A nanobody against the phage XkdN-like protein

Target, phage XkdN-like protein: MSEYSALDPVREQEILDGLFETVSNLPEETVFIGRLGLRVTLRGLTSSKVDAIRERCTVRKTTKGQVTEKIDSELFNAALIKEATSMLEVVKKANNGEDQSGKAQSVKLSGWDDSRLTSRLKLSGGEEAIRRLLLAGELDAVGDKVLEISGFGVDIEDVKN

Starting nanobody, numbered sequentially rather than by an antibody scheme: QVQLVESGGGLVQAGGSLRLSCAASGRKLSLFDMGWFRQAPGKEREFVAAISALGGRTYYADSVKGRFTISRDNAKNTVYLQMNSLKPEDTAVYYCAAVGLKKSFTVDGDDYEYWGQGTQVTVSS

The two are predicted to dock like this:
Amino acid sequence: MSEYSALDPVREQEILDGLFETVSNLPEETVFIGRLGLRVTLRGLTSSKVDAIRERCTVRKTTKGQVTEKIDSELFNAALIKEATSMLEVVKKANNGEDQSGKAQSVKLSGWDDSRLTSRLKLSGGEEAIRRLLLAGELDAVGDKVLEISGFGVDIEDVKN
Amino acid sequence: QVQLVESGGGLVQAGGSLRLSCAASGRKLSLFDMGWFRQAPGKEREFVAAISALGGRTYYADSVKGRFTISRDNAKNTVYLQMNSLKPEDTAVYYCAAVGLKKSFTVDGDDYEYWGQGTQVTVSS
């Protein structure tokens, strides 16, 4: 038997550790909603998580023996954003229009359901907060960003030949 | 904005097979639920098959179930319709259609946002 038919256990562990480190570090991107002064850090979602969210937002209807899945798009976008948000900050612009580069202040929120948001808006949860705060186009655009960083539209290279 | 172009249509004898292709450009098909529809002369457009963006769900019209297979190859940005055991009743212009995955996954053509120009399939007896 040749030696390279079986890896040294330490080397095998190092190789596998590298793979699982990559899997545990999902892509992140930060977006800024200038109208609100809101900085949102979004982390990519797994395929199973996106599917579960879509399923929760779907109503199935049968008409004349044919099935249609109707998706509540507003709820779907809000659920994607809520699930993907890893950090949420309200950023105060420089005082009185003066440039104070390097002195921007921010308030870090615990999430979209932070009581400082939900109490002031009289809301029961984070998905409601997202839908109240974001304009329709903002909601759609940020939802699209979540899908993008979750790998939708990524090319898988064909390694044959 | 996505552009859809069908191909693979033609004349075939009853019992034969054809494979239609729908090539997309402008955006990745992984963002869309996809459908095939057909329209014979003097008839309303009818649903043929649909496949979800995530690939886990398909629907078929009863008239084609067991004979037609919809599939997608996201690497080639293409959707296919494999048509087997063709009948003269399958003669029609076949259209590929797309709707964003955040909307309905549906058999209703009115819900689809983007359409190809169509490809003619003619099945001779």

Every structure and binding outcome here came from prediction, not measurement.

Round 1. Mutating the binder's leucine 31 to phenylalanine and arginine 57 to tyrosine gave a predicted loss against the starting design, the first incumbent. No reliable pose emerged. Leu31 in CDR1 had rested on target Phe152, and Arg57 in CDR2 had formed a salt bridge with target Glu69, which a neutral tyrosine could not reproduce.

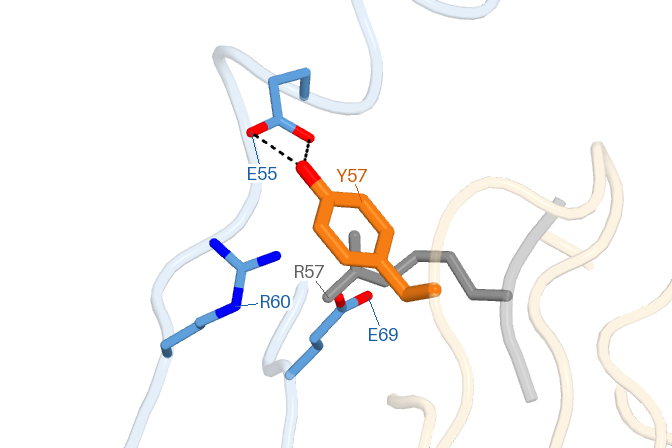
Arginine 57 to tyrosine near target Glu55, Arg60 and Glu69, with the old side chain gray, the new one orange and target residues blue. The close-ups each come from a single predicted structure, whose polar contacts are dashed; some don't hold up in repeat predictions, and the text doesn't count them.

Round 2. The variant with leucine 101 to tryptophan and threonine 106 to asparagine, both in CDR3, was a weaker predicted binder than the incumbent. It could not be placed with confidence. Leu101 had nestled against target Phe76 and Phe152, where an indole may have been too bulky, while Thr106 had only grazed target Thr68.

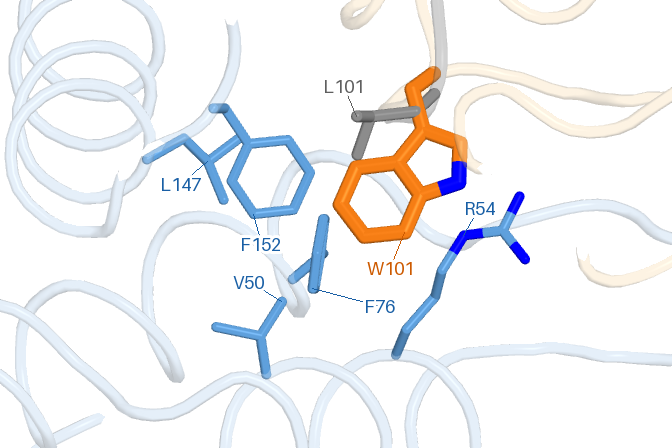
Leucine 101 to tryptophan among target Arg54, Phe76, Leu147 and Phe152.

Round 3. With leucine 54 to valine, arginine 57 to glycine and lysine 103 to arginine, the modelled grip loosened. The pose became uncertain. Leu54 had leaned on target Asp51 and Phe152, and Lys103 had been marginal. Glycine removed the charge that paired with target Glu69, one possible cause among these mutations.

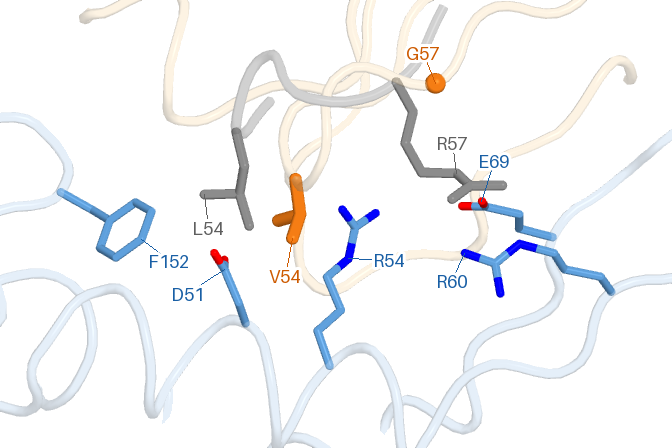
Leucine 54 to valine and arginine 57 to glycine near target Asp51, Glu69 and Phe152.

Round 4. Leucine 101 to phenylalanine, phenylalanine 105 to lysine and threonine 106 to phenylalanine amounted to a computed loss. No dependable complex was found. The mutations enlarged the side chain facing target Phe76 and replaced the ring lying on target Glu69, but their effects could not be separated.

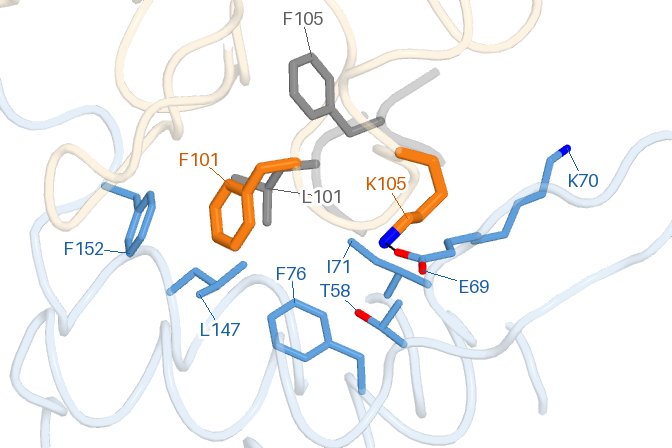
Leucine 101 to phenylalanine and phenylalanine 105 to lysine near target Glu69, Phe76 and Phe152.

Round 5. Lysine 28 to serine with serine 104 to aspartate made a stronger predicted binder than the incumbent. Ser104 had scarcely reached the target, whereas Asp104 lay against target Lys70, formed a salt bridge with it and hydrogen-bonded to the Ile71 backbone. This plausibly outweighed losing the salt bridge from binder Lys28 to target Asp155. Both mutations were carried forward.

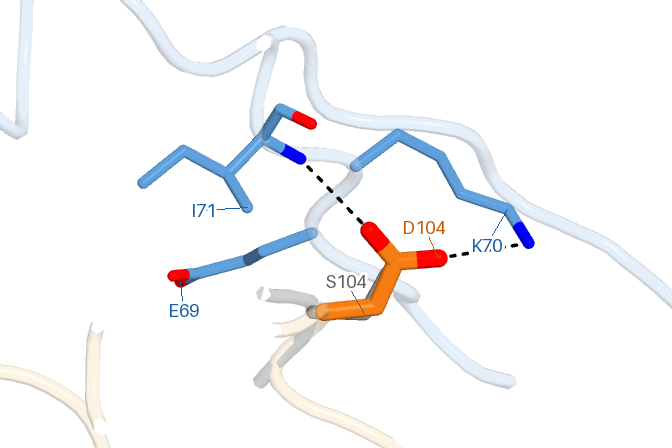
Serine 104 to aspartate beside target Glu69, Lys70 and Ile71.

Round 6. After arginine 57 to glutamine and phenylalanine 105 to glycine, the predicted grip loosened sharply. The model gave no trustworthy pose. Arg57 had been pairing with target Glu55 and Glu69, and Phe105 had bonded backbone to backbone with Glu69. Glutamine lacked the charge, and glycine may have left that backbone too flexible.

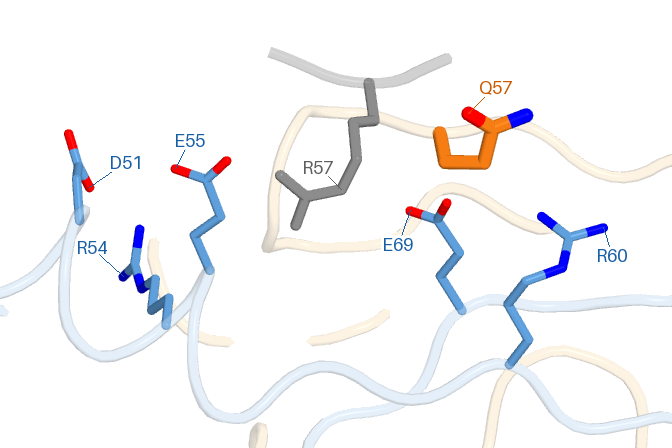
Arginine 57 to glutamine near target Asp51, Glu55, Arg60 and Glu69.

Round 7. Aspartate 33 to asparagine with leucine 54 to threonine brought a large predicted gain. Asn33 gave up a salt bridge to target Arg54, and Thr54 stayed on target Asp51 but left Phe152. Those changes alone did not explain the result. The benefit may have come from resettling nearby: binder Arg57 paired with target Asp51, Lys102 regained target Leu147, and the Lys103 backbone bonded to target Arg54. This variant became the incumbent.

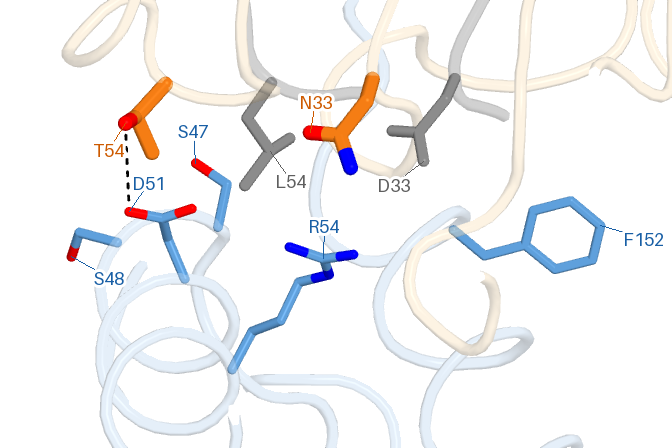
Leucine 54 to threonine and aspartate 33 to asparagine near target Asp51, Arg54 and Phe152.

Round 8. Glycine 100 to arginine, phenylalanine 105 to methionine and valine 107 to serine yielded a binder predicted to be weaker than the incumbent. Yet Arg100 reached target Asp144, Met105 kept the contacts with target Glu69, and Ser107 added hydrogen bonds to the target's Val67 backbone. Binder Arg57 lost its pairing with target Asp51, but the contacts offered little further explanation.

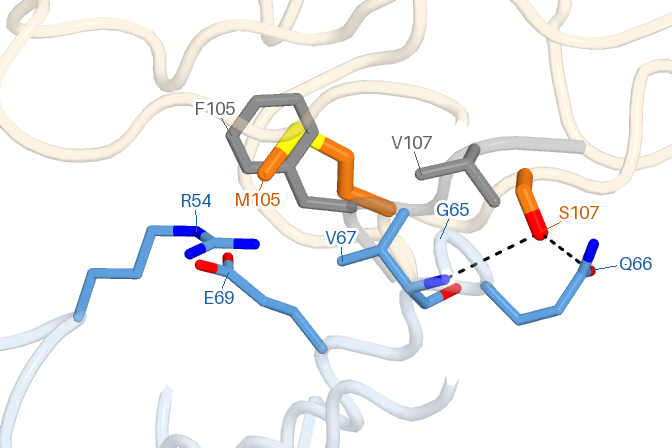
Phenylalanine 105 to methionine and valine 107 to serine along target Gln66, Val67 and Glu69.

Round 9. With lysine 102 to aspartate and phenylalanine 105 to methionine, the computed grip slackened greatly. Lys102 had formed salt bridges with target Asp140 and Asp144 and a hydrogen bond with Asn77. Asp102 lost these and set a negative charge beside Asp144. Since Met105 preserved its contacts, the charge reversal seemed the likelier cause.

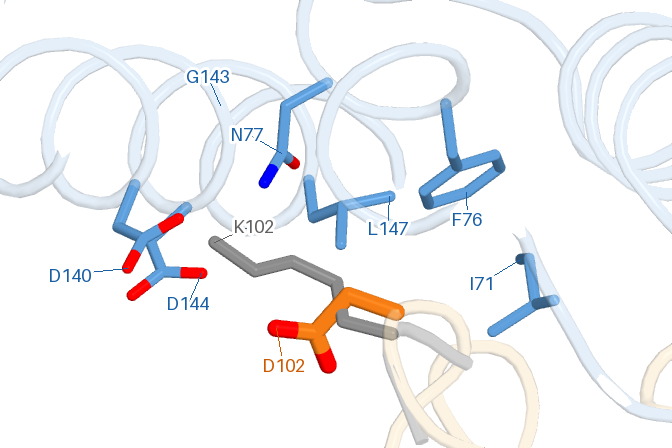
Lysine 102 to aspartate among target Phe76, Asn77, Asp140 and Asp144.

Round 10. The predicted outcome for arginine 57 to glycine and tyrosine 59 to phenylalanine was a large loss. Gly57 made no lasting contact where arginine had paired with target Asp51, Glu55 and Glu69. Phe59 still lay on target Val67 but had no hydroxyl to offer Glu69. Stripping these polar partners from an acidic patch probably accounted for the drop.

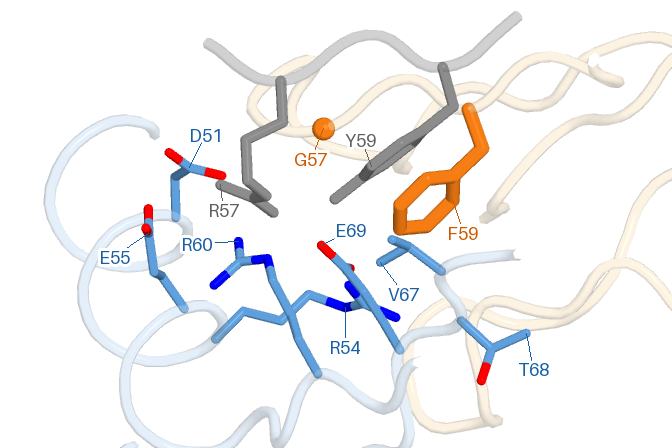
Tyrosine 59 to phenylalanine and arginine 57 to glycine near target Asp51, Glu55, Val67 and Glu69.

Round 11. Arginine 27 to tyrosine, arginine 57 to aspartate and leucine 101 to glutamate produced a far weaker predicted binder. No convincing pose remained. Arg27 had made no steady contact, so the other mutations were more suspect: Asp57 would have faced the target's carboxylates, and Glu101 would have pressed a charge against target Phe76.

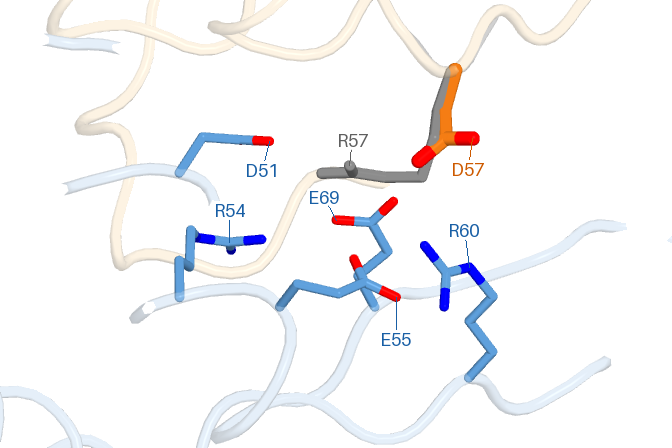
Arginine 57 to aspartate, laid onto the earlier design's pose, near target Asp51, Glu55 and Glu69.

Round 12. Under leucine 31 to phenylalanine, lysine 102 to glycine and phenylalanine 105 to valine, the modelled hold weakened markedly. Phe31 traded target Leu147 and Gly151 for Phe152, and Val105 stayed on target Glu69. Gly102 had only a backbone bond to target Ser73, suggesting that losing lysine's packing and salt bridges was costly even without a repelling charge.

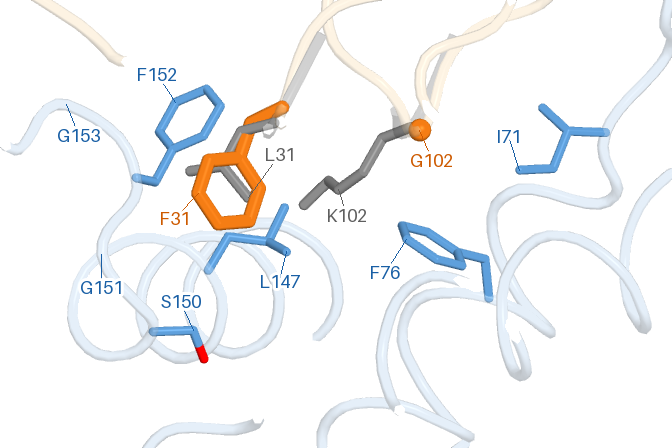
Lysine 102 to glycine and leucine 31 to phenylalanine near target Phe76, Leu147 and Phe152.

Round 13. Serine 28 to threonine with aspartate 104 to glutamate registered as a large predicted loss. The binder could not be positioned reliably. Ser28 had merely brushed target Gly151, while Asp104 had engaged target Lys70 and the Ile71 backbone. Glutamate kept the charge, so its extra length may have spoiled the fit, though Thr28 could not be excluded.

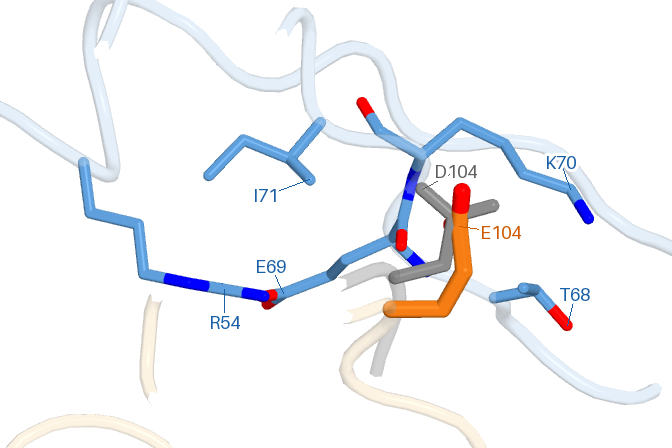
Aspartate 104 to glutamate beside target Glu69, Lys70 and Ile71.

Round 14. The variant carrying leucine 101 to phenylalanine and lysine 102 to isoleucine was expected to bind far more weakly than the incumbent. Its pose was unresolved. Isoleucine could not pair with target Asp140 or Asp144, and a ring at binder position 101 may have crowded target Phe76.

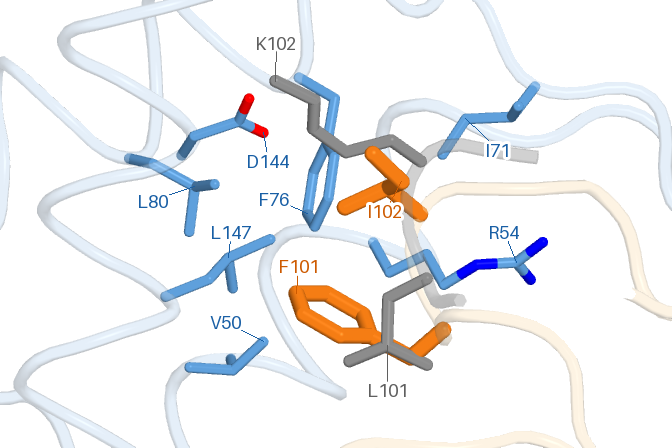
Lysine 102 to isoleucine and leucine 101 to phenylalanine, laid onto the earlier design's pose, near target Phe76, Asp144 and Leu147.

Round 15. With arginine 27 to threonine and tyrosine 59 to phenylalanine, the predicted grip loosened. Neither side chain at position 27 touched the target steadily. Phe59 kept its packing but lost the hydrogen bond to target Glu69, and binder Arg57 let go of target Asp51. The missing hydroxyl was a plausible cause, despite new CDR1 contacts with target Gly153.

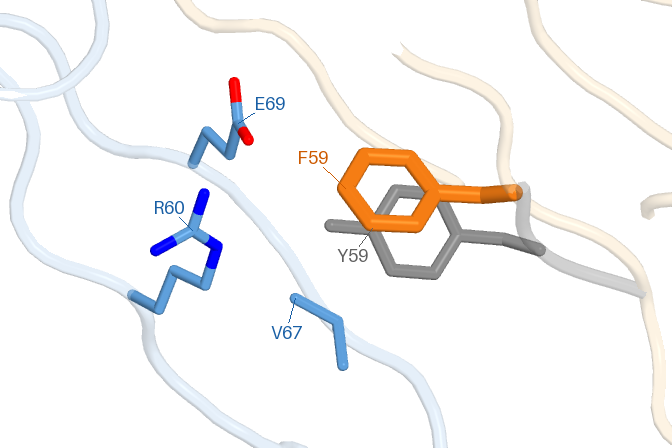
Tyrosine 59 to phenylalanine against target Arg60, Val67 and Glu69.

Round 16. Serine 52 to valine, threonine 106 to serine and valine 107 to serine gave a computed gain. Val52 only skimmed the target, and Ser106 stayed on target Thr68. Where Val107 had simply packed on target Gln66, Ser107 hydrogen-bonded to it and to the Val67 backbone, probably securing CDR3 along that strand. CDR1 also settled on target Gly153, though binder Arg57 released target Asp51. All three mutations were kept.

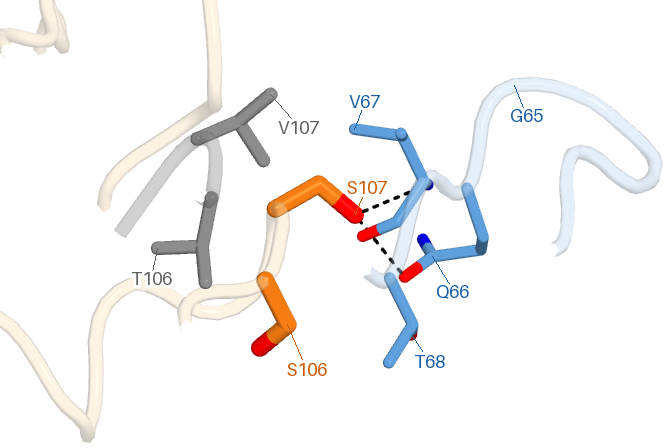
Valine 107 to serine and threonine 106 to serine along target Gln66, Val67 and Thr68.

Round 17. Glycine 100 to arginine with phenylalanine 105 to methionine made a weaker predicted binder than the incumbent. Arg100 found no steady partner and Met105 kept the contacts with target Glu69, leaving the loss unexplained. The result did suggest that this pair, rather than Ser107, had hurt in round 8.

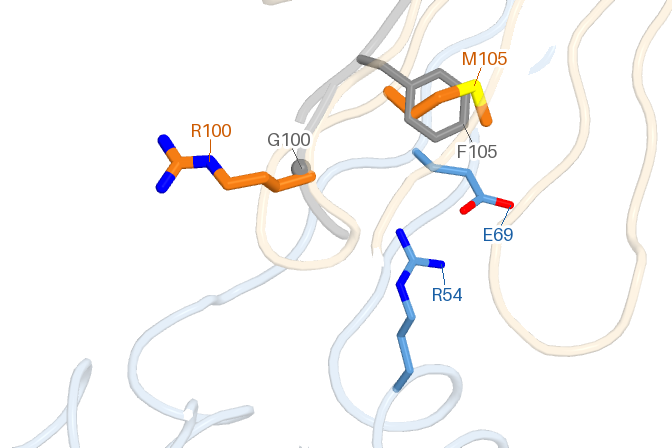
Phenylalanine 105 to methionine and glycine 100 to arginine near target Arg54 and Glu69.

The best design was that of round 16, which included the mutations from rounds 5 and 7. It had a confidently modelled interface and was predicted to bind far better than the start.

Final nanobody: QVQLVESGGGLVQAGGSLRLSCAASGRSLSLFNMGWFRQAPGKEREFVAAIVATGGRTYYADSVKGRFTISRDNAKNTVYLQMNSLKPEDTAVYYCAAVGLKKDFSSDGDDYEYWGQGTQVTVSS

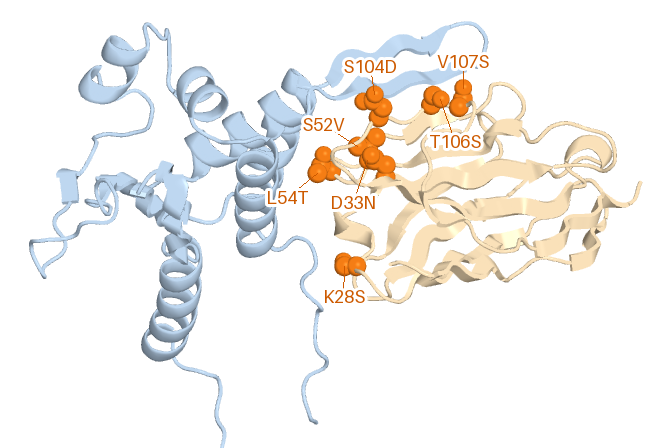
The whole final complex, with the target pale blue, the binder pale orange and side chains that differ from the start as orange spheres.

The predictions favored a CDR3 that gripped both the target's helices and its strand. At the helices, they favored binder Leu101 against target Phe76, Leu147 and Phe152, and a long, positive Lys102 reaching target Asp140 and Asp144. Along the strand, they favored a short acid at binder position 104 by target Lys70 and Ile71, Phe105 on target Glu69, and a small hydroxyl at 107 for target Gln66 and Val67. In CDR2, the preferred set was a compact Thr54 on target Asp51, a positive Arg57 toward target Glu55, and Tyr59 with its hydroxyl on target Glu69.

The predictions disfavored variants with aromatic or acidic residues at binder position 101, no positive charge at 57 or 102, glutamate at 104, phenylalanine at 59, or arginine at 100 together with methionine at 105. Because no mutation was tested alone, each preference remained an inference.